Nanobody recognition of a Novosphingobium KTSC domain

A helix-borne tryptophan, offering a broad aromatic face and a hydrogen bond donor, distinguished the binding site on the KTSC domain-containing protein from unclassified Novosphingobium. The binder was a 126-residue nanobody. Structures and outcomes alike were computed, with each effect judged from a prediction model's assessment of the interface and nothing measured in a laboratory.

Target sequence: MLILGSSAIHAVKYDARSLVLTIWFQHGARGYDYFGVPQWVYDGLINAPSKGTYFNAFIKNQYRVAG

Starting nanobody: QVQLVESGGGLVQAGGSLRLSCAVSGRTSSIAGTGWFRQAPGKEREFVAGINSLSPVKYVADSAKGRFTISRDNAKNSVYLQMDSLKPEDTALYYCAAILPSNKGELSDPSGMNYWGQGTQVTVSS

Here is the predicted structure of the unmutated complex.
Amino acid sequence: MLILGSSAIHAVKYDARSLVLTIWFQHGARGYDYFGVPQWVYDGLINAPSKGTYFNAFIKNQYRVAG
Amino acid sequence: QVQLVESGGGLVQAGGSLRLSCAVSGRTSSIAGTGWFRQAPGKEREFVAGINSLSPVKYVADSAKGRFTISRDNAKNSVYLQMDSLKPEDTALYYCAAILPSNKGELSDPSGMNYWGQGTQVTVSS
């Protein structure tokens, strides 16, 4: 679990073997699992100047989600 | 619709340098990543370097590490490949390519790219 300094995203977890990205949004109690997220997309998210903007542009509505 | 136009290729002696440019136009805000690939005669197209659109994350193939640098100028909608310490083995047709966010493809996989430029020839003489 990686805590982010982001106003939109509290924390993430990434499993590179299963390609599952789990996101805990700010003020949300549960994590959301995004399936089939490639390593380079995860790397982009955690290093983006705005993690919320990155998520909205490139992750939101792009991968199957459960949570 | 996205269009990519490469420029900056040419003939250079071994040890020399070239700077390739990839001008990107059209729906550029949808592009999640941009990459450089190359294809030498008789070989398959291979990854050289790639860059995220909204993040500083970059990738460079092992054959190019320490010699090639990828960069982006968002104001000009352009991606660059600075190639230093060039070798005859770097001789190839160099393409830029763009990937949309929609898929499980790796940035290094040419089959995952949604748009391709026409290519620019780089020839390194010994």

Numbering ran sequentially along each chain, without an antibody scheme. That tryptophan, W40, initially met all three of the binder's CDR loops, while CDR2 also lay against the target's helical D43, G44, N47, Y54 and F58. Each candidate carried binder mutations and was compared with the incumbent, the best design up to that point.

The first candidate, L54Y/L107I, ranked lower than the starting design. In CDR2, binder L54 had rested against target Y54 and F58, and tyrosine extended this contact to target T53 and A57. In CDR3, isoleucine preserved the contact with target W40. A wider footprint thus brought no advantage, and the contacts left the decline unexplained.

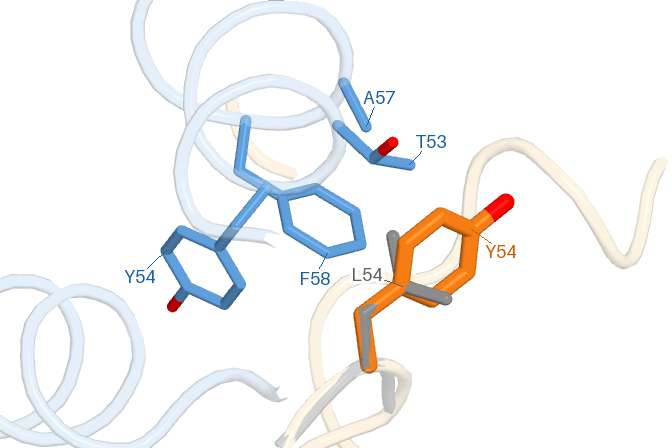
L54Y beside target T53, Y54, A57 and F58, with the old side chain gray, the new one orange and target residues blue. These views use one predicted model apiece and draw its polar contacts as dashes; a bond that most other predictions lack is treated as absent in the text.

For N52Q/L54Y the predicted effect was strongly negative, and the model could not place the binder reliably. Binder N52 in CDR2 had hydrogen-bonded to target Y54 and the W40 backbone. The longer glutamine may have fitted poorly there, although the accompanying tyrosine could also have contributed.

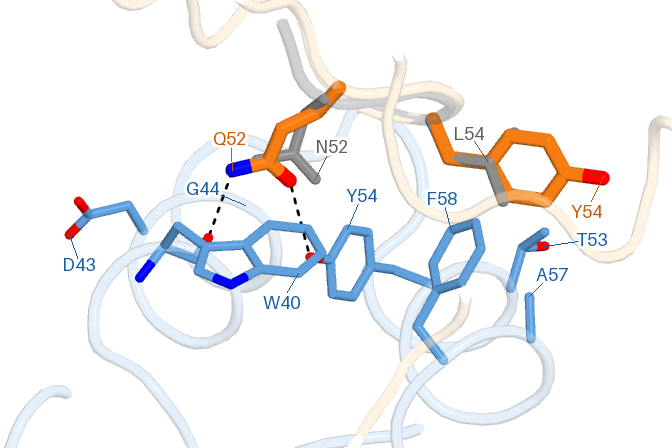
N52Q/L54Y near target W40, G44, Y54 and F58.

S30G/L54V/P56L was far inferior by the score, with no dependable binding geometry. Binder S30 in CDR1 had lacked a stable contact, whereas P56 in CDR2 had lain against target N47. Adding glycine and removing proline might have loosened both loops, while valine offered less reach toward the target's aromatic rings.

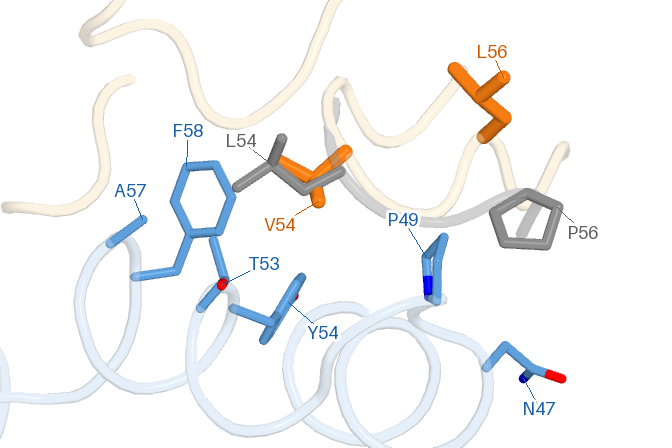
L54V/P56L near target N47, Y54 and F58.

With S29Q/L54F, the design ranked lower. Binder position 29 in CDR1 gave up a marginal contact with target F58. Phenylalanine retained both of leucine's aromatic partners, but neighbouring binder S53 lost contact with target F58, suggesting that a rigid ring might have disturbed the loop's seating.

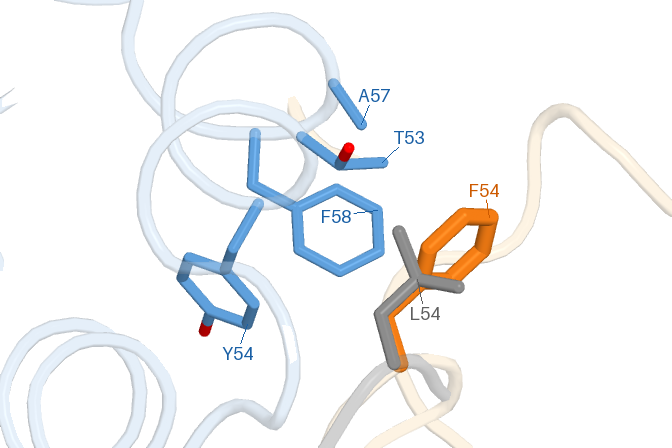
L54F beside target Y54 and F58.

I31V/A32P/S55L had a large negative predicted effect and left the pose uncertain. In CDR1, I31 had grazed target F58, and A32 had touched both W40 and F58. In CDR2, S55 had nestled among target G44, A48 and Y54, hydrogen-bonding to the G44 backbone. Leucine removed that hydroxyl and plausibly crowded the recess, though proline could equally have distorted CDR1.

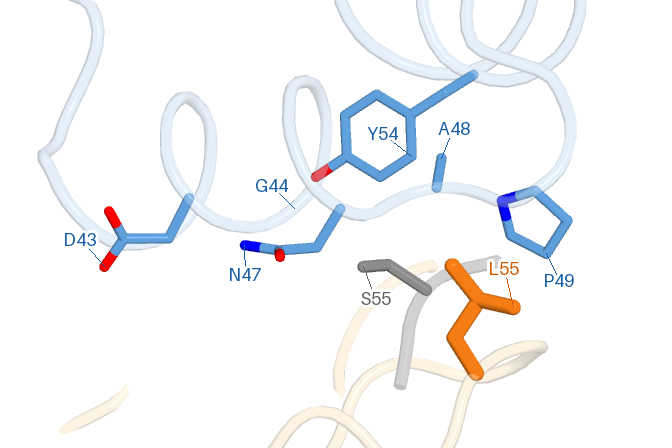
S55L laid onto the incumbent's pose near target G44, A48 and Y54.

L54I/Y59V was inferior by the score. Isoleucine kept the contacts with target Y54 and F58, but valine in CDR2 lost both tyrosine's packing against target W40 and its hydrogen bond to D43. New contacts from binder V57 to target G44 and binder S102 to target Q62 apparently did not compensate.

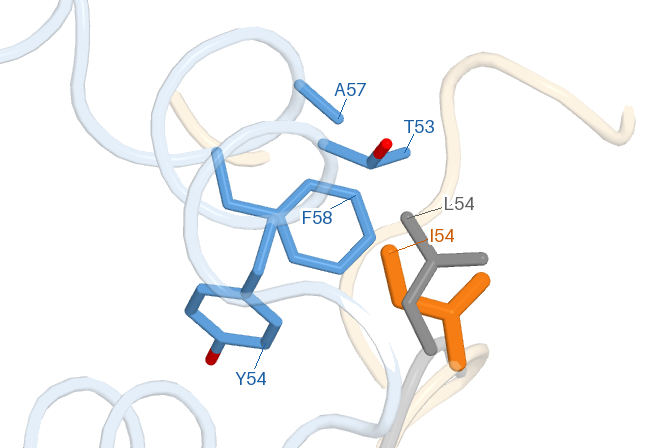
L54I beside target Y54 and F58.

The predicted effect of N52L/L54M was positive, and this candidate became the incumbent. Leucine gave up asparagine's hydrogen bonds but stayed against target W40, a ring suited to a nonpolar neighbour. Methionine exchanged target Y54 for T53 and A57 while retaining F58, and binder S102 in CDR3 gained a backbone hydrogen bond to target Y63. The asparagine's polar contacts thus appeared dispensable, although neither mutation could be credited alone.

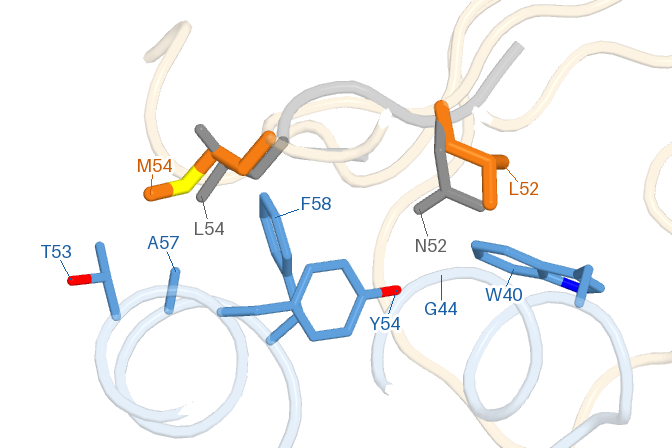
N52L/L54M among target W40, T53, A57 and F58.

V57N/Y59W, both in CDR2, ranked far lower. Asparagine added a hydrogen bond to valine's existing partner, target N47, while tryptophan kept target W40 but lost the bond to D43. Binder S53 also left target F58, and binder S55 lost its G44 hydrogen bond and Y54 contact. The bulkier ring may have displaced the loop.

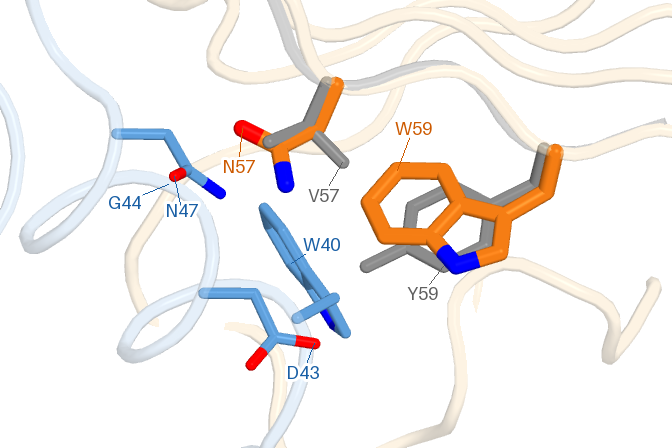
V57N/Y59W beside target W40, D43 and N47.

For S53V/G105I the predicted effect was strongly negative, and no trustworthy complex emerged. Binder S53 had touched target F58, and G105 in CDR3 had made a backbone hydrogen bond to target W40. Such a close approach may have required glycine, although both positions received branched side chains and either could have clashed.

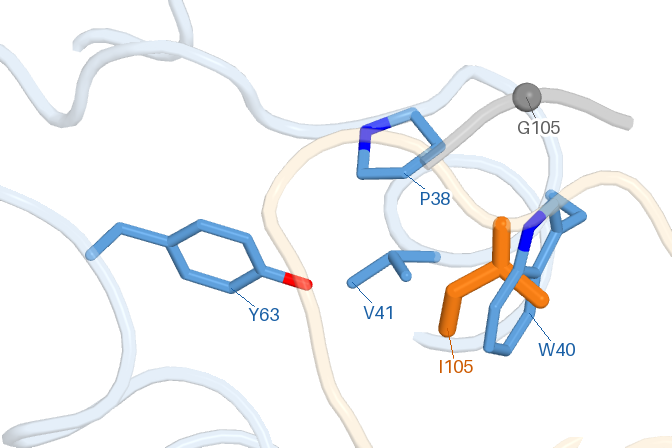
G105I laid onto the incumbent's pose near target P38, W40, V41 and Y63.

S53A/S102A/L107F was superior by the score and was carried forward. Alanine maintained binder position 53 against target F58, and phenylalanine kept position 107 against W40, possibly with better aromatic packing. Binder A102 only brushed target Q62, and the backbone hydrogen bond to target Y63 passed to binder P101. Neither serine hydroxyl seemed necessary, but the gain belonged to the set.

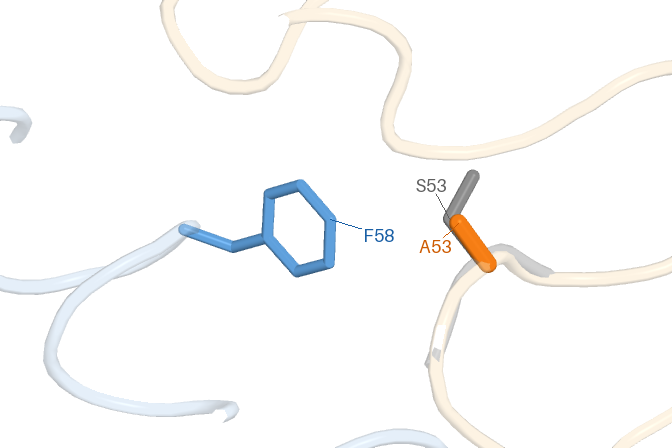
S53A beside target F58.

M54L/G112S ranked higher and replaced the incumbent. The restored leucine returned to target Y54 and F58, leaving T53 and A57. Binder position 112 in CDR3 made no lasting contact as either residue, so any contribution was probably indirect. Binder A102 settled against target Q62, and binder N103 took over the backbone hydrogen bond to Y63.

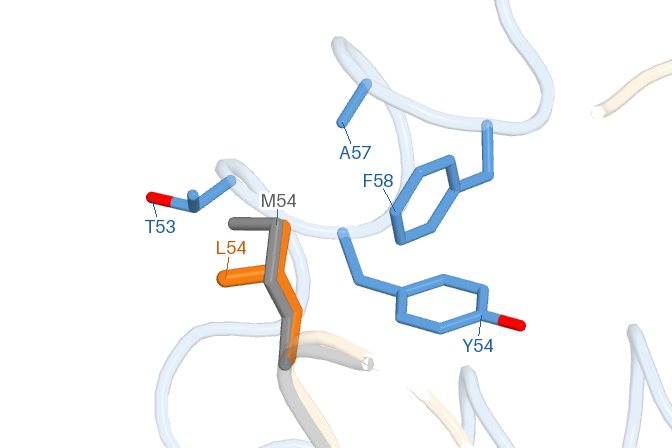
M54L beside target T53, Y54, A57 and F58.

I31F/S55D proved far inferior by the score, without a credible pose. Aspartate put a negative charge where serine had bonded to the target G44 backbone, close to acidic D43, which was probably unfavorable. Phenylalanine also added bulk where isoleucine had only grazed target F58.

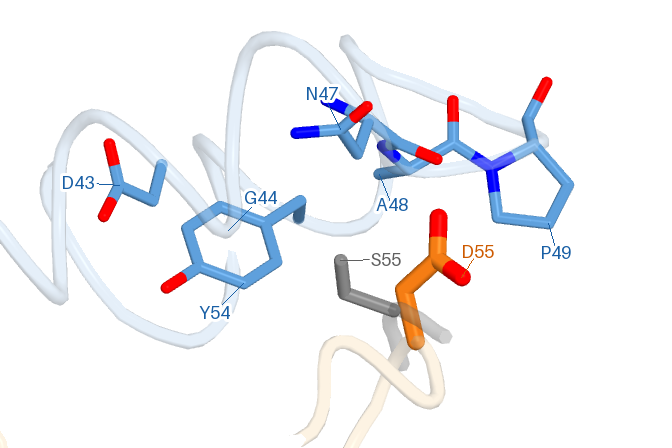
S55D laid onto the incumbent's pose near target D43, G44, A48 and Y54.

The predicted effect of L52N/N103I was negative. Asparagine regained its hydrogen bond to target Y54 but lacked leucine's W40 contact. Isoleucine kept the backbone bond to target Y63 and added packing against W40 and V41. However, binder A32, P56 and K104 lost target W40, N47 and G36 respectively, suggesting that the local gains came with a poorer overall fit.

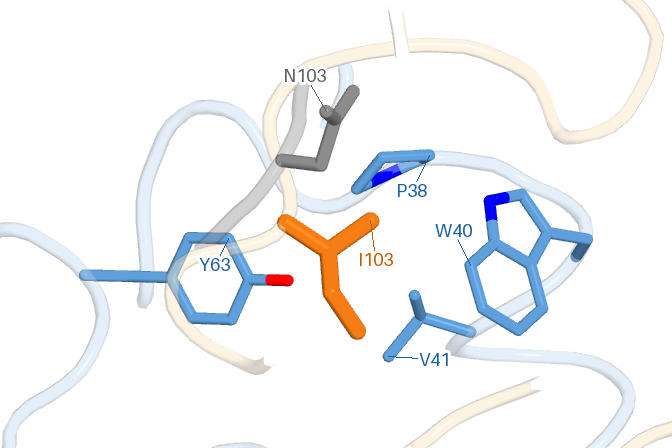
N103I among target P38, W40, V41 and Y63.

L52A/S55Q ranked far lower, and its placement was unresolved. Alanine removed most of the side chain that had met target W40, while glutamine probably overfilled serine's recess beside target G44.

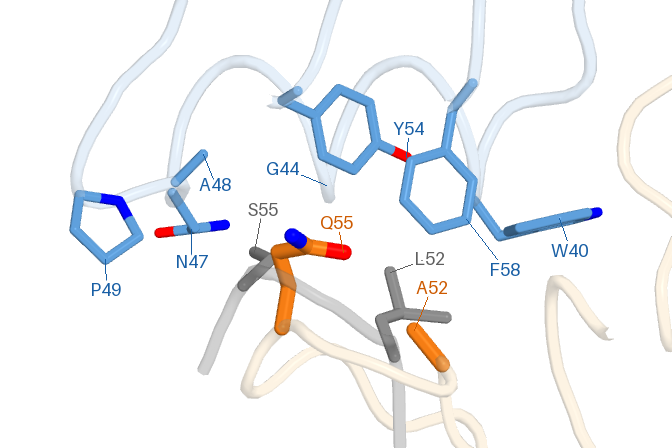
L52A/S55Q near target W40, G44, A48 and Y54.

L52N/Y59E/F107G had a large negative predicted effect, with no reliable docking. All three original side chains had contacted target W40, so the mutations stripped much of its nonpolar surround. Glutamate also replaced the hydrogen bond partner of target D43 with a potentially repulsive charge.

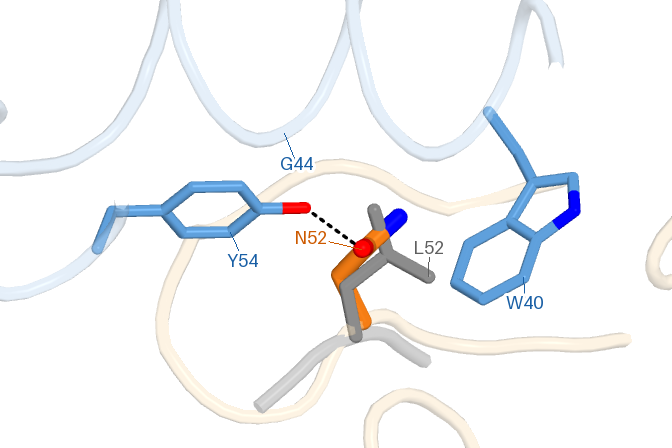
L52N near target W40, G44 and Y54.

L54G/Y59K was inferior by the score. Glycine only skimmed target A48, P49, Y54 and F58, in place of leucine's firm aromatic contacts. Lysine, although opposite in charge to target D43, held neither of tyrosine's partners, and binder N103 lost its bond to target Y63.

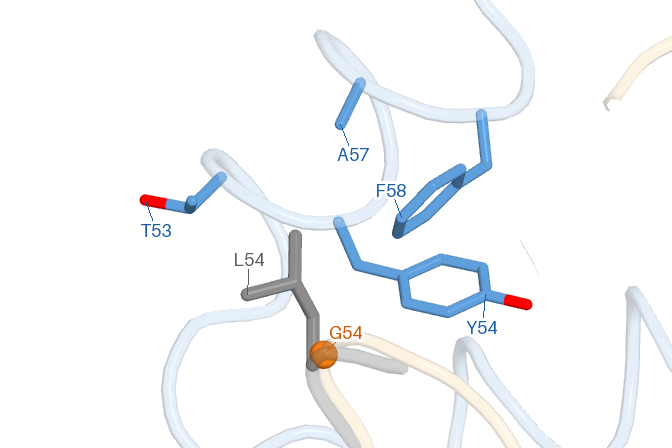
L54G near target Y54 and F58.

The best design overall was therefore the incumbent established by M54L/G112S. It differed from the start by N52L/S53A/S102A/L107F/G112S, ranked far higher, and had a confidently predicted interface.

Final nanobody: QVQLVESGGGLVQAGGSLRLSCAVSGRTSSIAGTGWFRQAPGKEREFVAGILALSPVKYVADSAKGRFTISRDNAKNSVYLQMDSLKPEDTALYYCAAILPANKGEFSDPSSMNYWGQGTQVTVSS

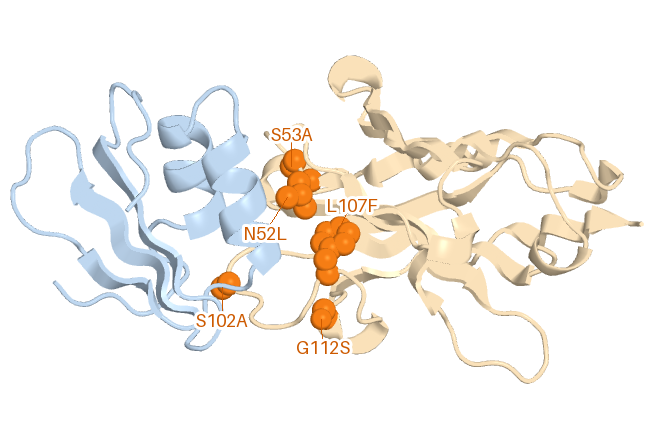
The final complex, with the target pale blue, the binder pale orange and side chains that differ from the start as orange spheres.

Because mutations always came in groups, the preferences at individual positions remained inferences. The predictions favored a largely nonpolar surround for target W40, supplied by binder A32, L52, Y59, I99 and F107, with G105 providing a backbone hydrogen bond. Tyrosine at binder position 59 also bonded to target D43, which none of its replacements was seen to do. Target F58 suited small side chains at binder positions 32 and 53 and an aliphatic one at 54, preferably leucine, which also reached target Y54, although methionine was tolerated. The recess at target G44 favored the small hydroxyl-bearing S55, flanked by binder P56 and V57 against target N47, while binder residues 101 to 103 engaged target Q62 and Y63.

The predictions argued against larger or charged residues at binder position 55, bulk at 105, and replacement of Y59. Aromatic, beta-branched or absent side chains at binder position 54 likewise appeared only in lower-ranked candidates. Above all, they disfavored thinning the nonpolar cover over target W40, or adding a local contact at the expense of the loops' wider fit.